The site on azurin, a small bacterial copper protein, poses a problem of mixed chemistry. Its strands and loops set acidic and small polar side chains beside methionine, alanine and isoleucine. A binder has to cover the nonpolar surface while giving the polar groups partners in place of water.

The target sequence: MKIKLWLASTALAFSFNAFAGTCSFDIAVMDALKFSKPSITISKSKCDKVTINLMHIGKLPKTTMGHNWVLTKSTDVEAAALAGQMAGVASNFVLMGDKRIIASTKIIGGGESTSITFDTKMLMTGGGYTYFCSFPGHHYIMKGMFIVNP

The starting nanobody: AVQLQASGGGFVQPGGSLRLSCAASGFTFSKYIMGWFRQAPGKEREFVSAISRSGAISYYADSVKGRFTISRDNSKNTVYLQMNSLRAEDTATYYCARDPGSESIRHSFPAHYAVWGQGTQVTVSS

In silico complex, binder last:
Amino acid sequence: MKIKLWLASTALAFSFNAFAGTCSFDIAVMDALKFSKPSITISKSKCDKVTINLMHIGKLPKTTMGHNWVLTKSTDVEAAALAGQMAGVASNFVLMGDKRIIASTKIIGGGESTSITFDTKMLMTGGGYTYFCSFPGHHYIMKGMFIVNP
Amino acid sequence: AVQLQASGGGFVQPGGSLRLSCAASGFTFSKYIMGWFRQAPGKEREFVSAISRSGAISYYADSVKGRFTISRDNSKNTVYLQMNSLRAEDTATYYCARDPGSESIRHSFPAHYAVWGQGTQVTVSS
Repeated sequence: MKIKLWLASTALAFSFNAFAGTCSFDIAVMDALKFSKPSITISKSKCDKVTINLMHIGKLPKTTMGHNWVLTKSTDVEAAALAGQMAGVASNFVLMGDKRIIASTKIIGGGESTSITFDTKMLMTGGGYTYFCSFPGHHYIMKGMFIVNP
Repeated sequence: AVQLQASGGGFVQPGGSLRLSCAASGFTFSKYIMGWFRQAPGKEREFVSAISRSGAISYYADSVKGRFTISRDNSKNTVYLQMNSLRAEDTATYYCARDPGSESIRHSFPAHYAVWGQGTQVTVSS
């Protein structure tokens, strides 16, 4: 006579009442067309603001291997990159007043670091966002997904 | 008051190892890039290594890459330098430094650092 006890799985619910705050990410760039991460994921309930700390670990100067971190909607990458290329180096390859730009850093070269802090209020949960380098020609390869979760 | 205290120097034979520590106080440690520099007698202070705010990213001078490892523990407000395969040319006073907290820095340049610790002596000799 087999007695089957069905033990109900007790789901361990982590009840974190997280306060919204600043979420910070360290991102390397280098003497290649790549970011150190293929994606960045945030929780909108945890992250009122995001800080991107960009560190160039290469040796080439910003005139030849310059990199920045530029965030747009994924559908805006090509248009924002082209406008930035036309705006030129004095604008850090980002068109001043471009409403497609959610956030951008300055261009840096080897041995340099820069940062940006931006508000997440206008970002949509499940929205399609891409970060890329707007240095001419870099955005074709040098990009990653910016994922916004609840 | 903002303070940095480097320690862990000493005498070591070539091929030996040392671990330097730099304890920080008086500021929010996790918000700053930290660097190690060294100065041999009669030479200018030179860059050794820098580490990102979270500790995830490290940058090294060519002369130490592969032999030295920078790390940090933000819960202990401390940055470390593990020095392996030490050579006579590594003999110097070693200093830790904090970035100025500005939006951009050249982390390999001593003039771009705002706060300096007391040095700790490393002597590599047979």

Nothing here has been measured: all structures and effects on binding are predictions. Numbering runs sequentially along each chain and follows no antibody scheme.

At the start, the binder's CDR2 gathers around target D26 and M55, while CDR3 runs along target G111 to S115. Each step makes replacements in the baseline, the best design so far.

## Step 1: R53Y

Under R53Y, predicted binding is worse. This CDR2 arginine lies against target N53 and hydrogen-bonds to target D26 through its backbone. Tyrosine does both and also touches D26, so the contacts do not explain the loss. A positive charge may be useful near the aspartate.

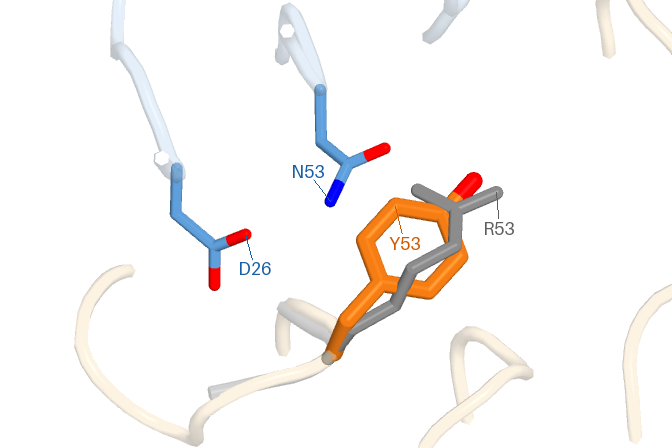
R53Y beside target D26 and N53, with the old side chain gray, the new one orange and target residues blue. Only one of the repeated predictions is pictured each time, with dashes for its possible hydrogen bonds; the discussion ignores those that don't recur across predictions.

## Step 2: R106Y

R106Y is expected to weaken binding. In CDR3, R106 rests on target E112 and forms a salt bridge with it. Tyrosine keeps the packing but cannot pair charges, which is the likely cost. Arginine stays.

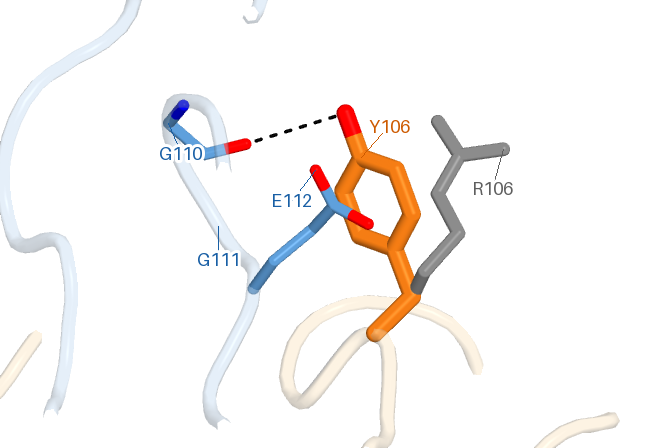
R106Y with target G110, G111 and E112.

## Step 3: I57Y

In models of the complex, the I57Y variant binds far more favorably than the baseline. The binder's isoleucine, in CDR2, covers target D26, I27, A28 and M55. Tyrosine gives up M55 but reaches target S36, packing against it and making a hydrogen bond. Nearby, binder S54 settles against D26, while binder I33 leaves M55.

A longer side chain with a polar tip seems well suited to spanning this strand and the loop beyond it. Y57 joins the baseline.

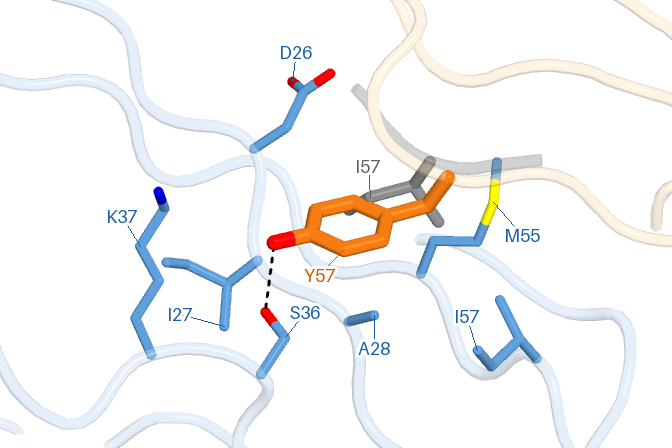
I57Y among target D26, I27, A28, S36 and M55.

## Step 4: S52H and S104L

For the S52H and S104L mutant, computed binding is greatly diminished. In CDR2, histidine trades the serine's hydrogen bond to target D26 for packing against target D26, N53, L54 and M55. In CDR3, leucine trades a hydrogen bond to target T114 for contact with target E112. The added packing apparently fails to repay the lost polar bonds, though the blame cannot be divided. Both serines remain.

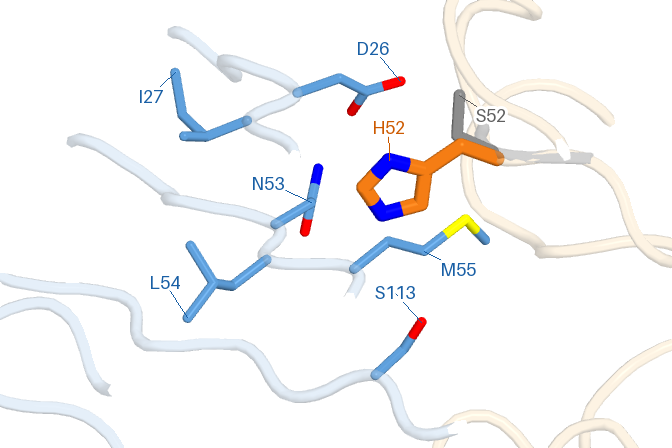
S52H with target D26, N53, L54 and M55.

## Step 5: Y57L

If Y57L were made, binding would be expected to suffer badly. Leucine covers the same target residues as the original isoleucine and falls short of S36. The binder's hold on target D26 also loosens, as R53 loses its backbone hydrogen bond and S54 its packing. This suggests that Y57 helps seat the surrounding loop.

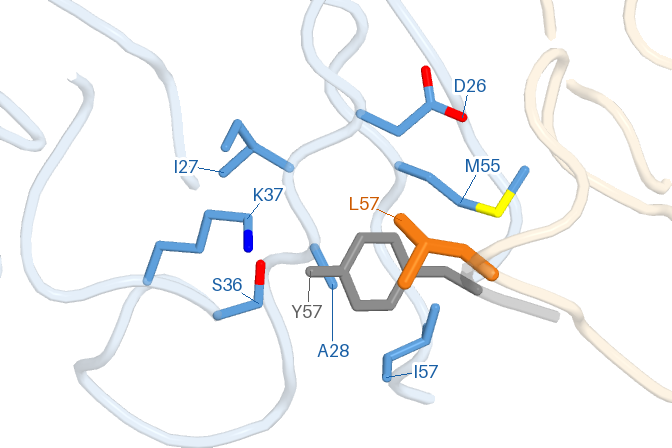
Y57L among target D26, I27, A28, S36 and M55.

## Step 6: R53Y

Under R53Y, now with Y57 present, modelled binding is much worse. In this baseline the arginine also hydrogen-bonds to target N53. Tyrosine keeps the backbone bond to target D26 but loses the bond to N53, and binder S54 stops packing against D26. Having more to lose may explain why the penalty exceeds that in step 1.

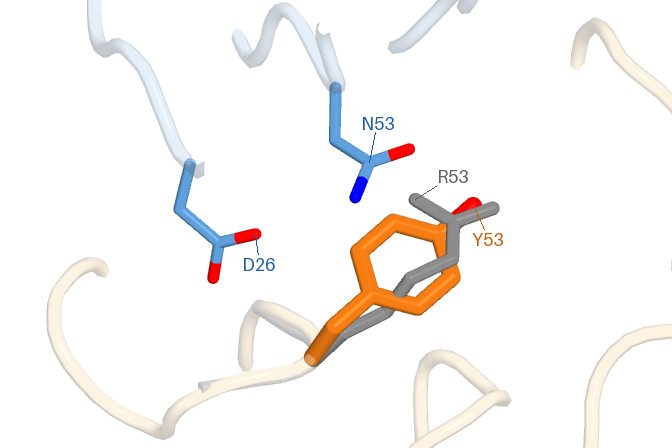
R53Y in the Y57 design, beside target D26 and N53.

## Step 7: E103Y

E103Y is expected to leave binding about as it is. This CDR3 residue holds target T114 and S115 through its backbone, and tyrosine preserves those hydrogen bonds. The ring adds contact with S115 to no evident benefit, so E103 stays.

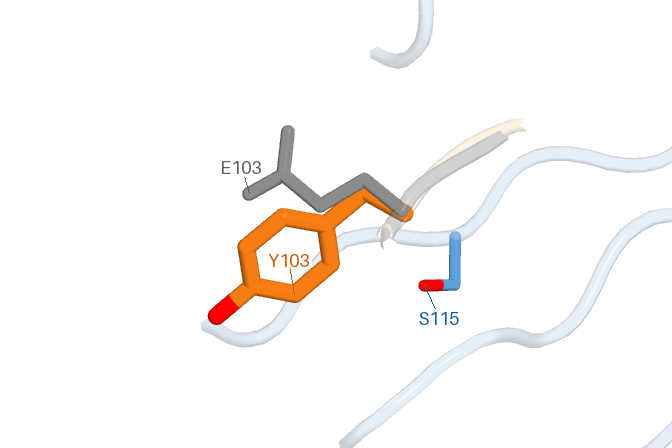
E103Y next to target S115.

## Step 8: S104Y

In the modelled complex, the S104Y variant binds more favorably than the baseline. The serine's hydrogen bond to target T114 goes, but tyrosine lies against target I108 and E112 and hydrogen-bonds to E112. The gain plausibly comes from reaching more surface while still finding a polar partner. Y104 is carried forward.

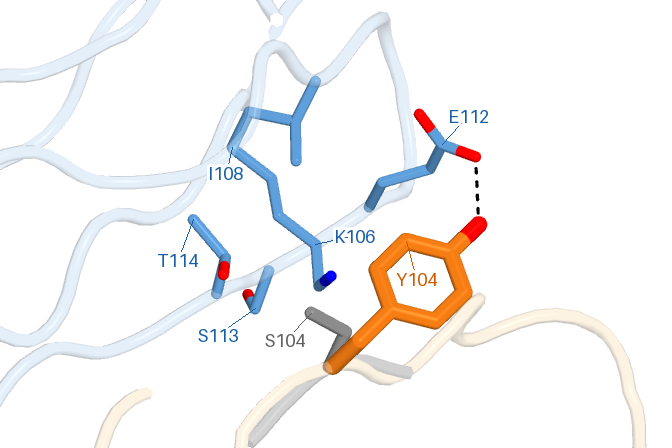
S104Y among target I108, E112 and T114.

## Step 9: E103Y

For the E103Y mutant, this time beside Y104, predicted binding is essentially preserved. The backbone bonds to target T114 and S115 persist, and the ring finds no steady contact of its own. The baseline keeps glutamate.

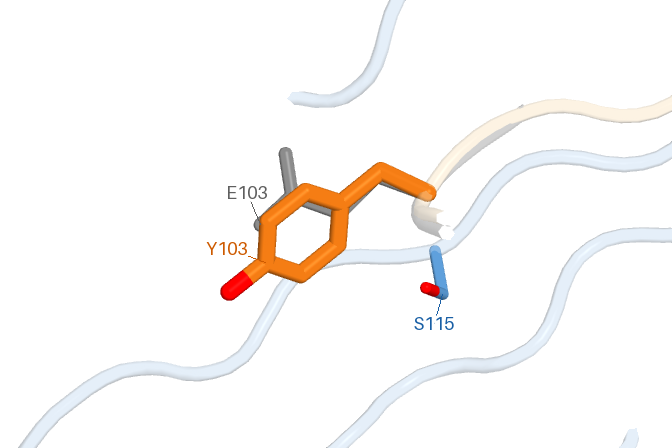
E103Y in the Y104 design, next to target S115.

## Step 10: E103L

If E103L were made, binding would be expected to change little. Leucine makes the same backbone bonds to target T114 and S115. With acidic, aromatic and aliphatic residues faring alike, the main chain appears to do the work here. E103 remains.

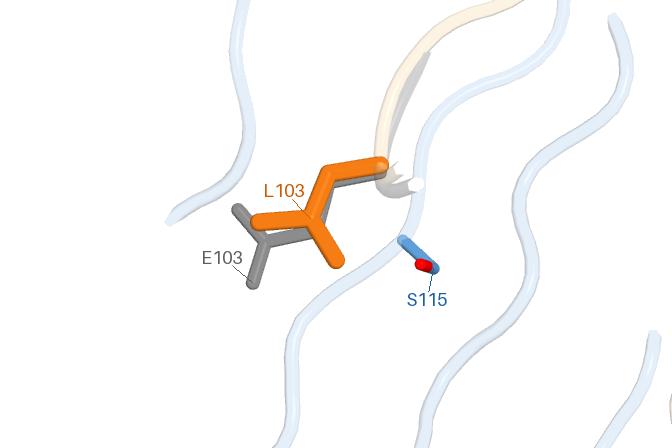
E103L next to target S115.

## Step 11: S52N

Under S52N, predicted binding is far worse. The variant cannot be placed reliably on the target, so there are no new contacts to read. Serine hydrogen-bonds to target D26 while touching target M55, and even a polar substitute may be too large for that space. This reading would also fit the histidine in step 4.

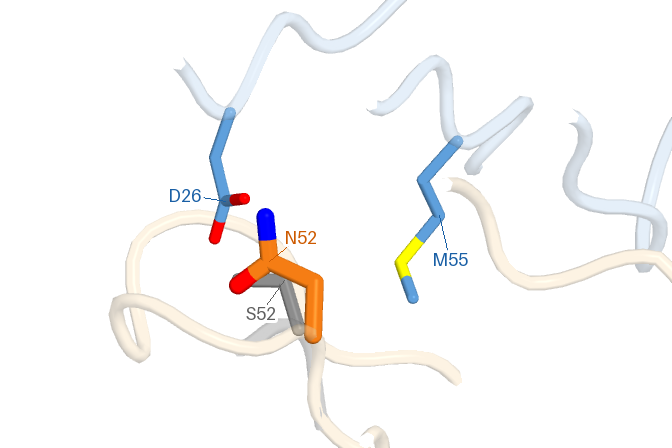
S52N laid onto the baseline's pose, with target D26 and M55.

## Step 12: Y59K and R106I

Y59K with R106I is expected to weaken binding sharply. In the baseline, CDR2 residue Y59 lies across target I57, K59, G110 and G111, and binder R106 pairs with target E112. The variant yields no trustworthy bound arrangement. Lysine would replace a broad ring with a positive charge near the target's K59, and isoleucine cannot form a salt bridge, so either or both could be responsible.

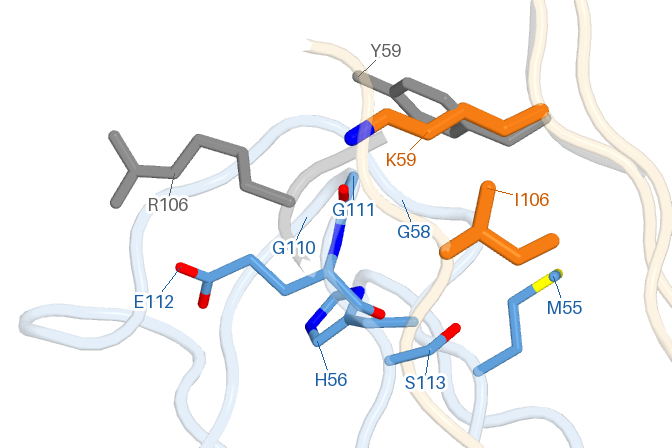
Y59K and R106I laid onto the baseline's pose, with target G110, G111 and E112.

## Step 13: Y57N and Y104T

In models of the complex, the variant with Y57N and Y104T binds far less favorably than the baseline. Asparagine touches only target A28, giving up D26, I27 and S36. Threonine withdraws from target I108 and E112 to pack and hydrogen-bond at T114. Binder Y59 gains a hydrogen bond to target K59, but the lost reach probably outweighs it. The two effects cannot be separated, and both tyrosines stay.

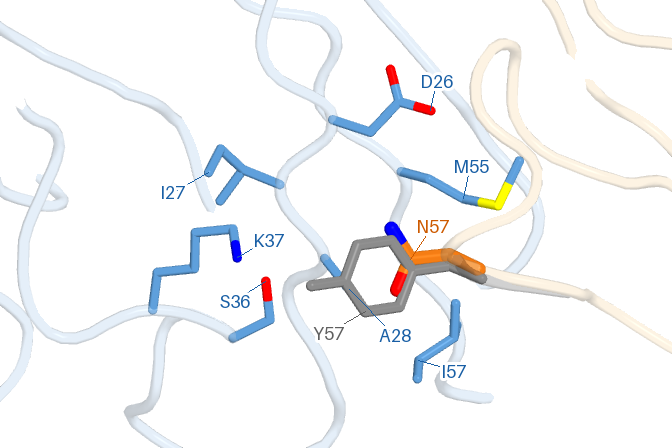
Y57N among target D26, I27, A28 and S36.

## Step 14: Y57F and I105Y

For the Y57F and I105Y mutant, computed binding is diminished. Phenylalanine covers the same target residues as tyrosine but cannot hydrogen-bond to S36. In CDR3, Y105 keeps the isoleucine's backbone bond and packing with target S113. Binder I33 regains target M55, while binder S54 loses its packing against target D26. The missing hydroxyl is a reasonable suspect, although a cost from Y105 cannot be excluded.

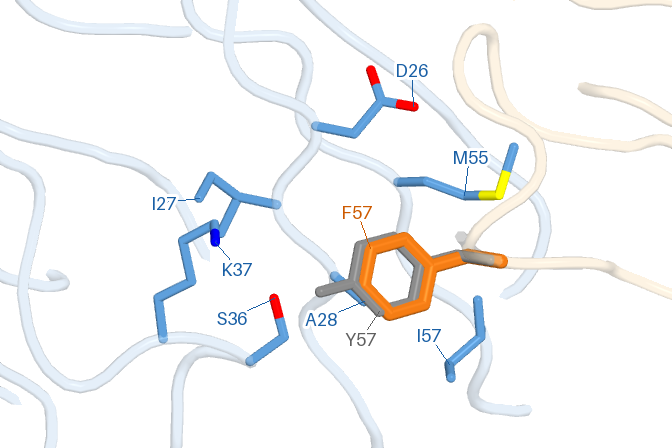
Y57F among target D26, I27, A28 and S36.

## Step 15: P100N and H107L

If P100N and H107L were made together, binding would be expected to improve. Both lie in CDR3, where position 100 has no lasting target contact before or after. Leucine at 107 keeps the backbone bond and packing with target G111, gives up the histidine's contact with E112 and hydrogen bond to S113, and settles against target M55. Binder I33 also returns to M55, while binder I105 and R106 lose their packing against target S113 and E112, respectively.

Nonpolar cover for the methionine is a plausible explanation, but removing a proline could also let the loop sit better. Both replacements enter the baseline.

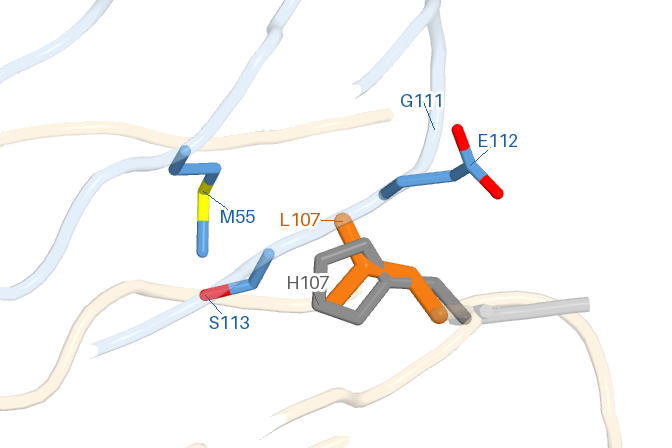
H107L with target M55, G111, E112 and S113.

## Step 16: Y104E

Under Y104E, predicted binding is largely unaffected. Glutamate abandons target I108 and E112 and lies against target K106, forming a salt bridge. One set of interactions seems to compensate for the other, and the baseline keeps Y104.

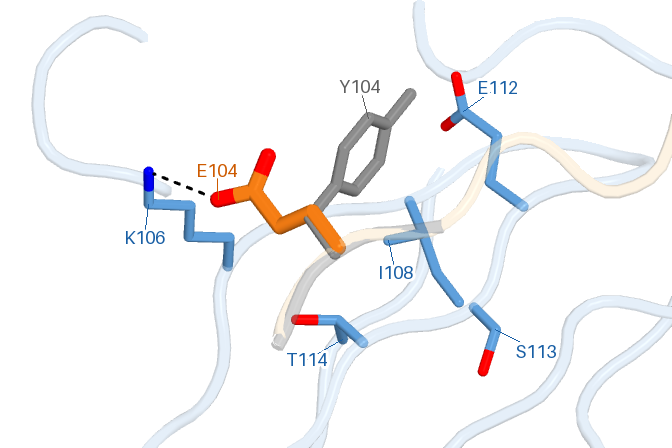
Y104E among target K106, I108 and E112.

## Step 17: S54K and L107Y

S54K with L107Y is expected to weaken binding. In CDR2, lysine reaches the backbone of target S24 but loses the serine's side-chain hydrogen bond to target D26. Tyrosine at 107 adds contact with target E112 and a hydrogen bond to the backbone of target H56, while binder I33 and S52 come away from target M55. A poorer match to D26, crowding at M55, or both could explain the result. Neither replacement is kept.

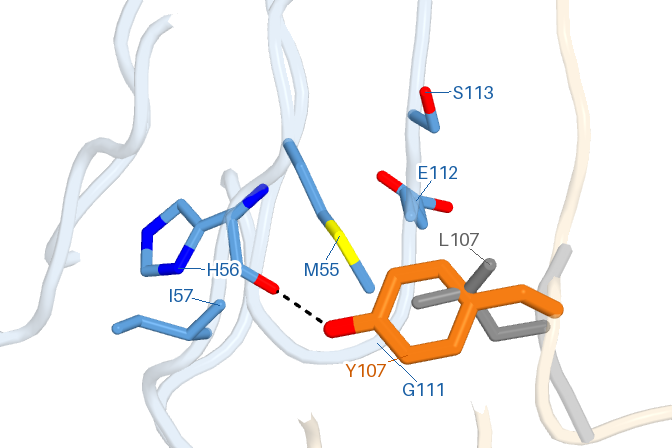
L107Y with target M55, H56, G111 and E112.

## The resulting design

The best design carries I57Y, P100N, S104Y and H107L. It is predicted to bind far better than the start, with a confidently modelled interface.

Its sequence: AVQLQASGGGFVQPGGSLRLSCAASGFTFSKYIMGWFRQAPGKEREFVSAISRSGAYSYYADSVKGRFTISRDNSKNTVYLQMNSLRAEDTATYYCARDNGSEYIRLSFPAHYAVWGQGTQVTVSS

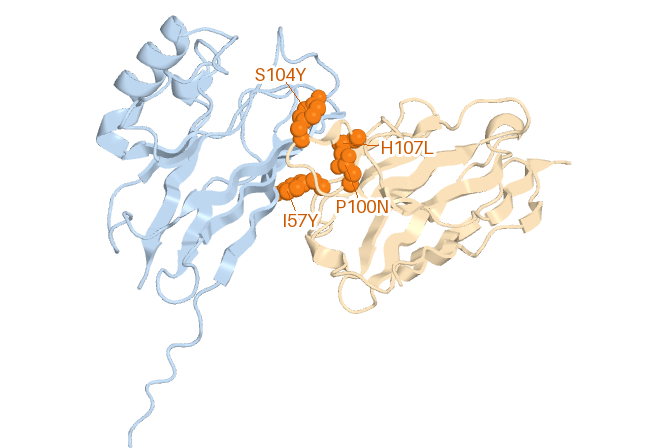
The whole final complex, with the target pale blue, the binder pale orange and the side chains that differ from the start as orange spheres.

In CDR2, the predictions favor small hydrogen-bonding serines at 52 and 54 around target D26, and arginine at 53. Position 57 does best with tyrosine, which covers the strand and bonds to target S36. Binder Y59 adds loop packing and framework D62 pairs with target K59, though neither is tested alone.

In CDR3, the favored design holds the target through the backbone at 103, 105 and 107, and the side chain at 103 matters little. Position 104 suits a long residue that finds a polar partner, either tyrosine or glutamate. Leucine at 107, assessed only together with N100, joins binder I33 and S52 around target M55. Arginine is preferred to tyrosine at 106 in the starting design, although it is not among the final steady contacts.

The predictions argue against shorter or purely aliphatic residues at 57, larger ones at 52, and tyrosine at 53. They also caution against giving up hydrogen bonds to target D26 for the sake of extra packing.